# Substitutions in a minibinder against ZapA

The target was cell division protein ZapA from Alphaproteobacteria.

Target sequence: MGQVTVRFNNQEHHLACQDGGEERLKMLAEYIDKRAAGLVERMGPVGDLRLLLMTAIIIADEMQEINDGELPSNAEAEAEVKRMDVALGKAVLRIEELARSLEA

Starting minibinder sequence: SAADARRRSILLMRATRRVLRRAGAPRNYRRYLRARERLLRHLRREGRLTPEAEARVDLLDYRFFEGEEDGDAEAAERAYRELRDFLRA

All structures were generated by a model, and the effects on binding were predicted from those interfaces rather than measured.

## Step 1: P51->H

Binder P51, in helix 3, had no steady contact with the target. In the predictions, P51->H appeared detrimental to binding and was set aside. The variant could not be placed reliably on ZapA. Proline restricts the backbone, so its removal may have loosened the binder's own structure.

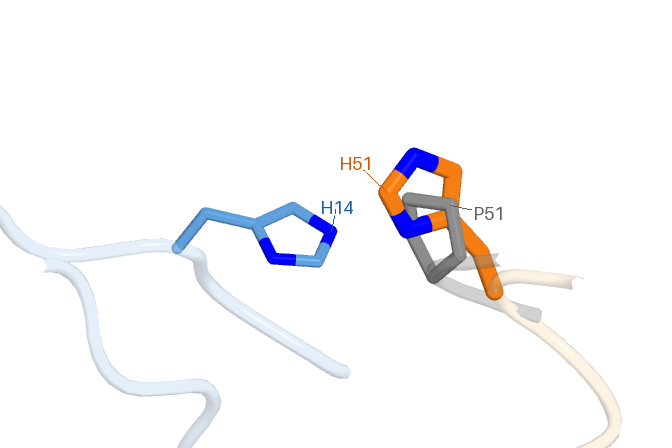
Binder P51->H near target H14, with the old side chain in gray, the new one in orange and the target in blue. Only one of the repeated predictions is pictured each time, with dashes for its possible hydrogen bonds; the text follows the consensus of the predictions, so the two can differ.

## Step 2: A75->R

Binder A75, in helix 4, made no lasting contact with ZapA. The A75->R variant looked like a worse binder than the starting design in the model and was dropped. Its binding arrangement was uncertain, and the contacts offered no explanation.

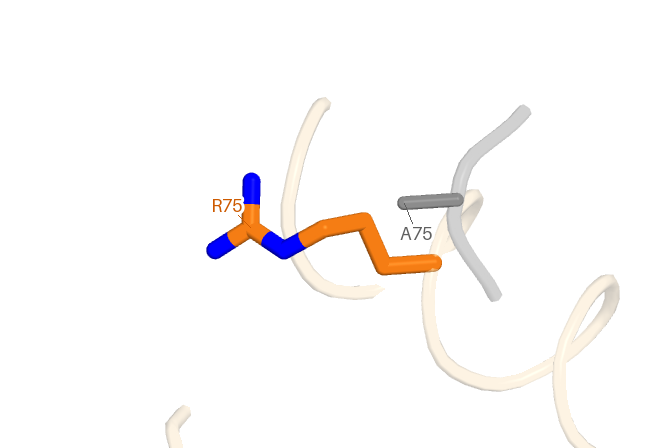
Binder A75->R, with no target residue close enough to be drawn.

## Step 3: F65->I

Binder F65, in helix 3, lay against target L88, A91 and I95. F65->I left the predicted affinity about unchanged, and phenylalanine was retained.

Isoleucine reached only L88. The binder shifted, its N28 no longer packing against target D85 and its Y80 losing a hydrogen bond to the backbone of target R94. However, binder Y32 now met target I95, which may have compensated for the smaller side chain.

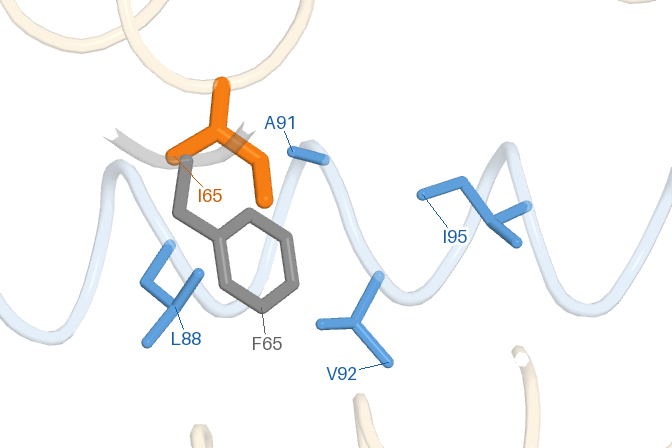
Binder F65->I beside target L88, A91, V92 and I95.

## Step 4: A15->E and L33->R

Binder A15, in helix 1, touched target P72, while L33, in helix 2, had no regular target partner. Versus the starting design, the variant with A15->E and L33->R was predicted to be much the weaker binder, and neither substitution was kept.

No dependable complex emerged. Both substitutions put a charge in place of a nonpolar side chain, which can disrupt packing, but this step could not divide the cost between them.

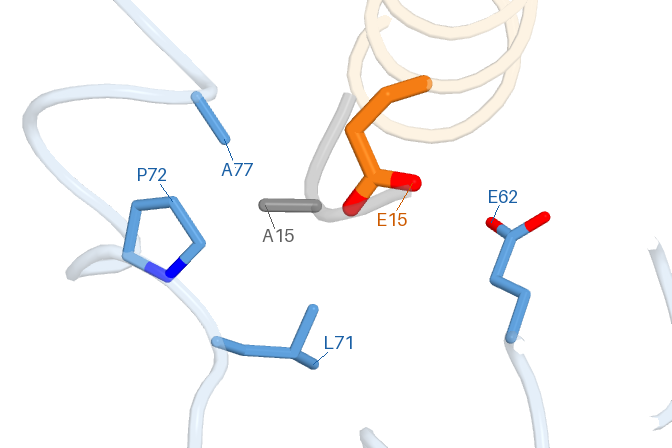
Binder A15->E with target E62, L71, P72 and A77.

## Step 5: L12->F and L87->V

Binder L12, in helix 1, rested on target E80, and binder L87, in helix 4, on target L98 and L102. Following L12->F and L87->V, the modelled complex was about equally stable, so both leucines stayed.

V87 preserved the leucine's contacts, suggesting that a smaller hydrophobic residue could serve there, whereas F12 found no steady partner. As the binder shifted, its R22 gained a salt bridge to target E78 and its Y80 lost the hydrogen bond to target R94's backbone. Gains and losses may have cancelled.

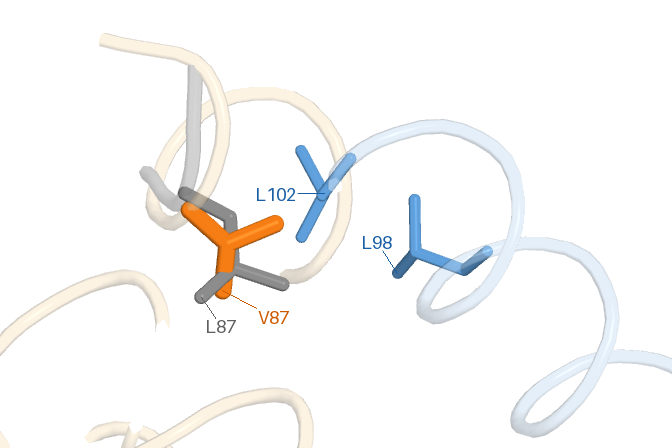
Binder L87->V beside target L98 and L102.

## Step 6: Y29->F

Binder Y29, in helix 2, leaned against target L88. As a variant of the starting design, Y29->F was a far weaker predicted binder and was discarded.

The model did not settle on a bound arrangement. Since phenylalanine lacks only tyrosine's hydroxyl, that group presumably mattered, although the contact with L88 did not reveal why.

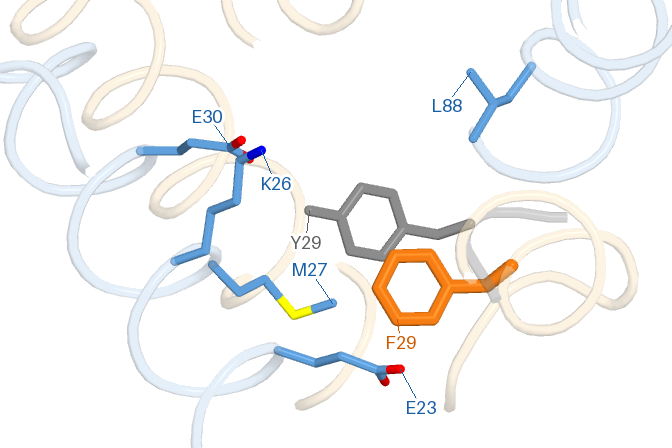
Binder Y29->F with target E23, K26, M27, E30 and L88.

## Step 7: L39->E

Binder L39, in helix 2, fitted against target L98 and A99. L39->E appeared harmful to predicted binding, and leucine remained.

The glutamate's contacts could not be established. The likely problem was a carboxylate facing nonpolar side chains, where it would have to shed water without gaining a polar partner.

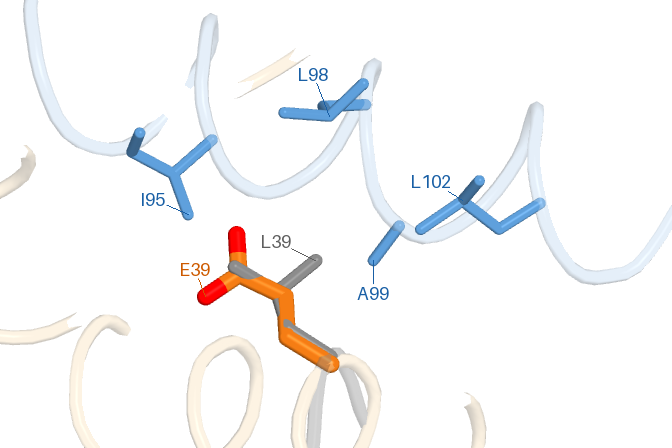
Binder L39->E with target I95, L98, A99 and L102.

## Step 8: L33->K

Binder L33, the helix 2 residue without a steady target contact, was next changed alone. The L33->K variant looked like a far worse binder than the starting design in the predictions and was rejected.

It had no well-defined position on the target. Both variants with a positive charge here had fared very poorly, suggesting that leucine supported the binder's fold. L33->R could therefore have accounted for step 4, leaving the effect of A15->E unknown.

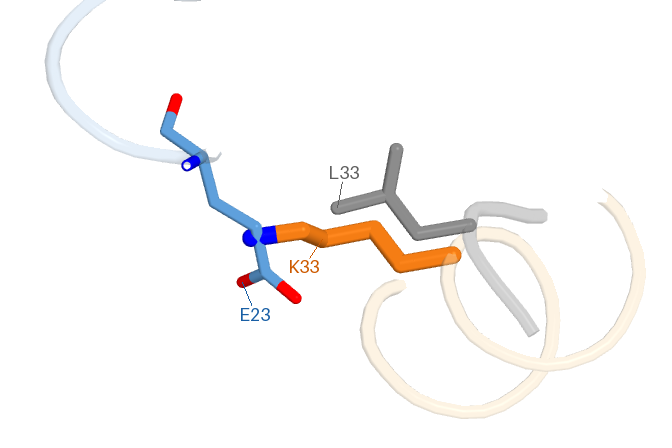
Binder L33->K near target E23.

## Step 9: A25->V

Binder A25 sat in the loop between helices 1 and 2, with no persistent target contact. A25->V lowered the predicted affinity and was not kept.

No reliable interface was available to inspect. A bulkier, branched side chain may have suited this short turn poorly.

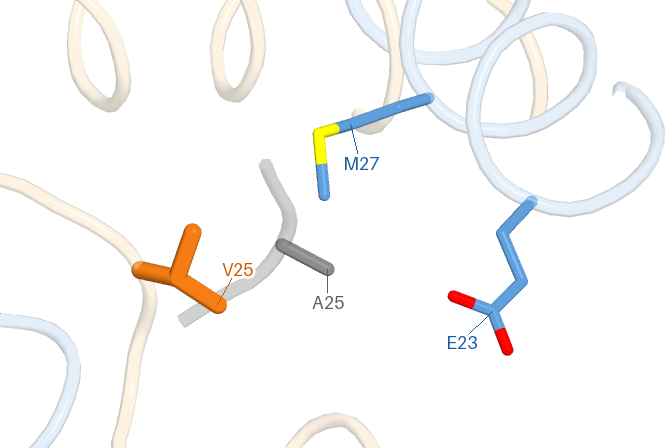
Binder A25->V near target E23 and M27.

## Step 10: R17->W and R38->Y

Binder R17, in helix 1, had no steady target partner. Binder R38, in helix 2, lay on target A99 and formed a salt bridge with E103. Versus the starting design, the variant with R17->W and R38->Y was expected to bind far more weakly, so both arginines stayed.

Its placement was unresolved. Tyrosine could not have preserved the salt bridge, but the bulky tryptophan might equally have been responsible.

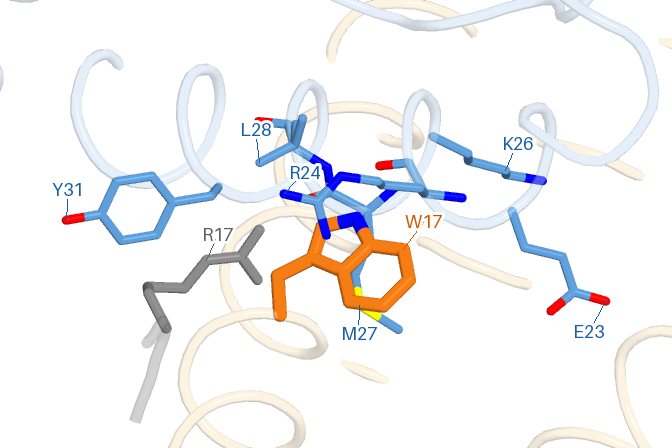
Binder R17->W with target E23, R24, K26, M27, L28 and Y31.

## Step 11: R88->N

Binder R88, near the end of helix 4, made a hydrogen bond to target S101. Following R88->N, the computed complex was less stable, and arginine was retained.

The new contacts were uncertain. Asparagine can also form hydrogen bonds, but it may have been too short to span this gap.

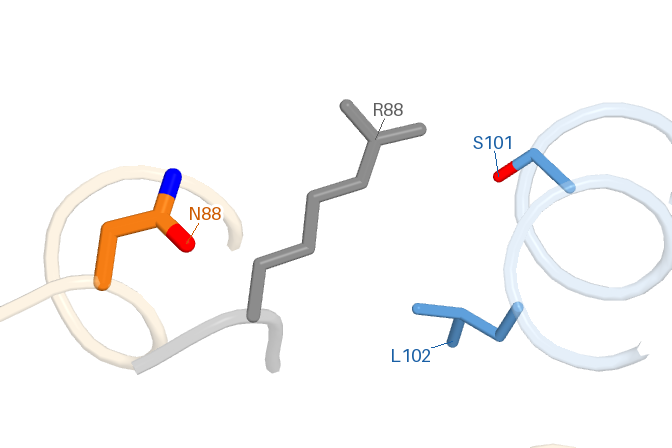
Binder R88->N with target S101 and L102.

## Step 12: A25->S and E68->A

Binder A25, in the loop, lacked a steady target contact, and binder E68, in helix 3, only grazed target A91 and R94. The variant combining A25->S and E68->A was a stronger predicted binder than the start and became the best design so far.

S25 brushed target D85, while A68 lightly touched target A87, L88 and A91. The binder shifted, bringing its V19 against target L88 and its L20 against L88 and V92. Binder N28 gave up its packing with target D85 and G89, along with its hydrogen bond to the D85 backbone.

Serine offered a small polar group near an aspartate, and alanine removed a charge beside a nonpolar surface. Either could have favored the new arrangement, since neither was tested alone.

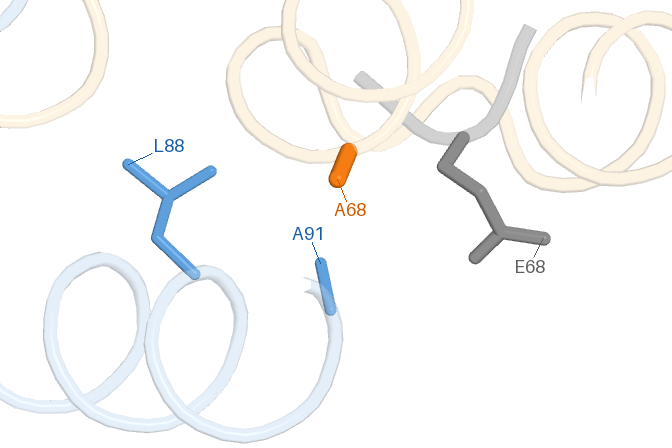
Binder E68->A beside target L88 and A91.

## Step 13: A75->R

Binder A75, in helix 4, still had no steady target contact. On this background, A75->R appeared inconsequential for predicted binding and was not adopted.

Arginine found no target partner either, although binder Y80 gained a hydrogen bond to the backbone of target R94. The contrast with step 2 suggested that a substitution's cost depended on the design that received it.

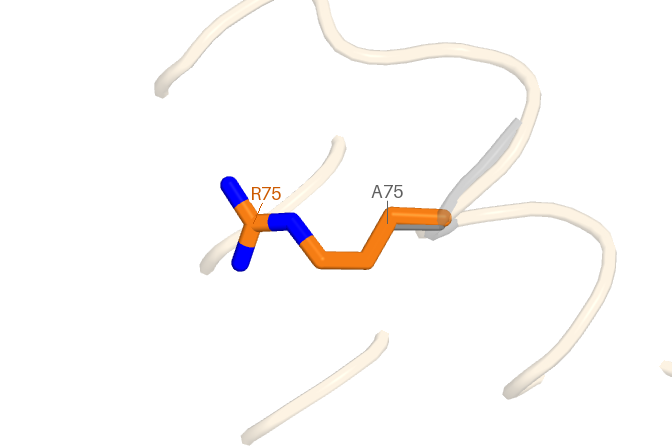
Binder A75->R, with no target residue within drawing distance.

## Step 14: L20->F

Binder L20, in helix 1, now rested on target L88 and V92. In the model, the L20->F variant looked like a better binder than the best design so far and took its place.

F20 held the same partners. Binder S25 gained a hydrogen bond to target D85 and binder F65 gained contact with target L88, while binder A35 parted from target I95. The larger ring probably covered the hydrophobic patch more fully and helped nearby residues settle.

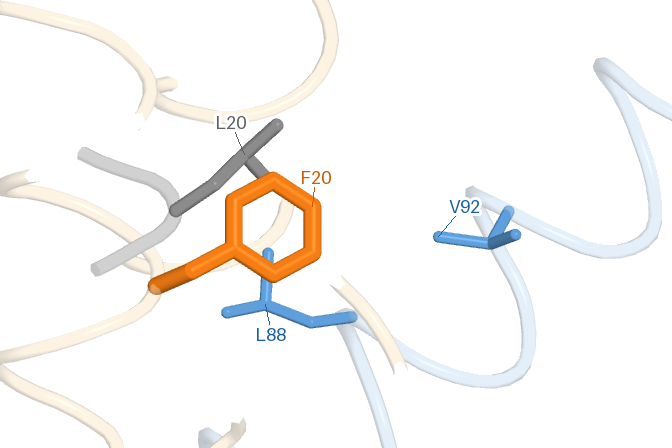
Binder L20->F beside target L88 and V92.

## Step 15: E69->A

Binder E69, in helix 3, touched target M84 and made a hydrogen bond through its backbone to target R83. E69->A raised the predicted affinity over that of the best design so far and was carried forward.

A69 lost the hydrogen bond but lay against both M84 and L88 of the target. Binder L39 and Y80 also gained contact with target I95. Trimming the glutamate may have let the nonpolar surfaces fit together more closely.

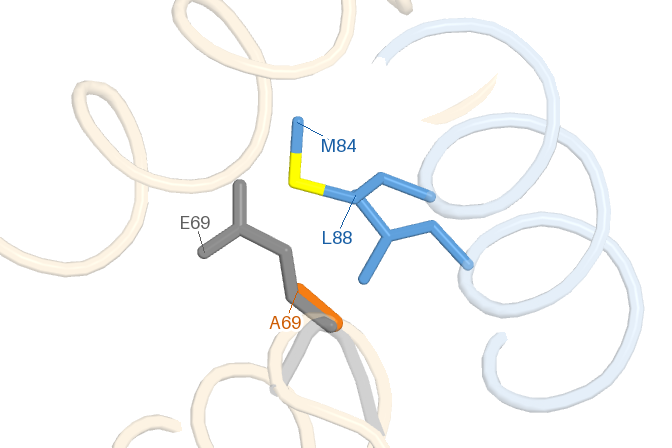
Binder E69->A beside target M84 and L88.

## Step 16: P26->R and E77->R

Binder P26, at the start of helix 2, no longer had a steady target contact. Binder E77, in helix 4, formed a salt bridge with target R94. Versus the best design so far, the variant with P26->R and E77->R was predicted to be by far the weaker binder and was dropped.

No trustworthy bound structure was obtained. E77->R would have replaced attraction to R94 with repulsion, and losing proline may have unsettled the start of helix 2. The two effects could not be separated.

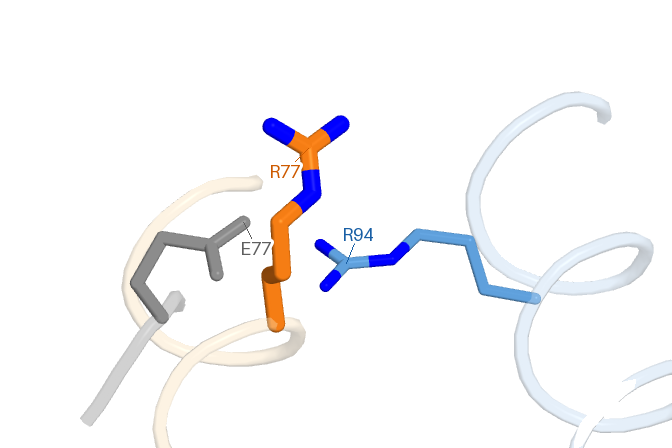
Binder E77->R with target R94.

## Step 17: A69->R

Binder A69, in helix 3, sat against target M84 and L88. Following A69->R, the predicted complex was about as stable as that of the best design so far, and alanine stayed.

R69 kept both contacts, plausibly through the nonpolar stem of its side chain. Binder R7 gained contact with target M43 and M54 but approached the like charge of target R50, and binder L39 lost touch with target I95. Tolerance of a long arginine suggested that glutamate's drawback had been its negative charge more than its size.

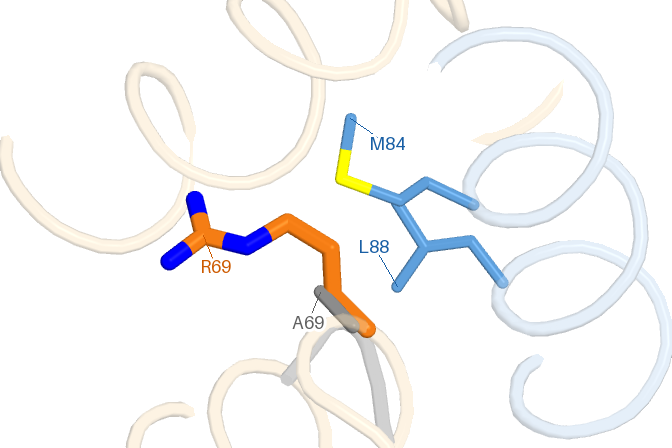
Binder A69->R beside target M84 and L88.

## Step 18: H42->Y

Binder H42, in helix 2, touched target L102. As a variant of the best design so far, H42->Y was predicted to be about equally effective, and histidine was retained.

Y42 also lay against L102, while binder L39 lost its contact with target I95. Either ring seemed able to cover this leucine.

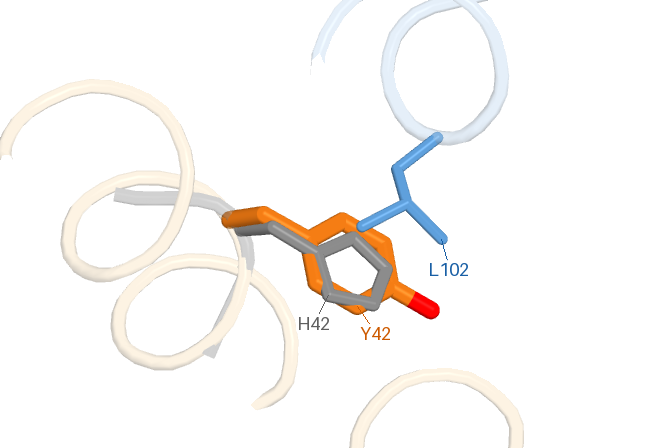
Binder H42->Y beside target L102.

## The final design

The best design overall was that of step 15, carrying L20->F, A25->S, E68->A and E69->A. It ranked far above the start in predicted binding, and its interface was modelled with confidence.

Final sequence: SAADARRRSILLMRATRRVFRRAGSPRNYRRYLRARERLLRHLRREGRLTPEAEARVDLLDYRFFEGAADGDAEAAERAYRELRDFLRA

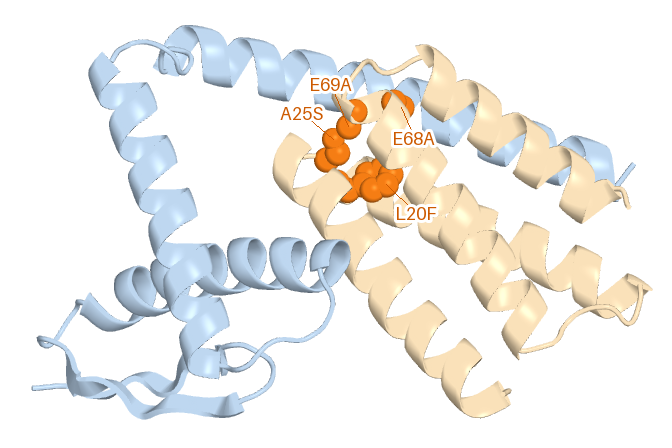
The whole final complex, with the target in pale blue, the binder in pale orange and the side chains that differ from the start as orange spheres.

## What the predictions favored against ZapA

The predictions favored hydrophobic coverage of the target's helical surface from M84 to L102. Binder V19, F20 and F65 gathered around target L88, with F20 and F65 also covering V92. Binder L39, F64, F65 and Y80 met target I95, while Y80, L83, R84 and L87 covered target L98. Phenylalanine was preferred to leucine at binder position 20. Other sites were more permissive, accepting isoleucine at 65, tyrosine at 42 and, in a paired substitution, valine at 87.

Polar contacts bordered this surface. Binder S25 and N28 formed hydrogen bonds to target D85, as binder R88 did to target S101. Binder R31, R38 and E77 formed salt bridges with target E96, E103 and R94, respectively. Alanine or arginine suited binder position 69, and serine at 25 together with alanine at 68 was favored as a pair.

On the binder, the predictions argued against glutamate at 39 or 69, valine at 25 and asparagine at 88. Variants that replaced R38 or E77 also fared very poorly, although each carried a second substitution. Results on the starting design favored keeping Y29 and avoiding positive charge at 33, where the predicted costs were larger than the target contacts could explain.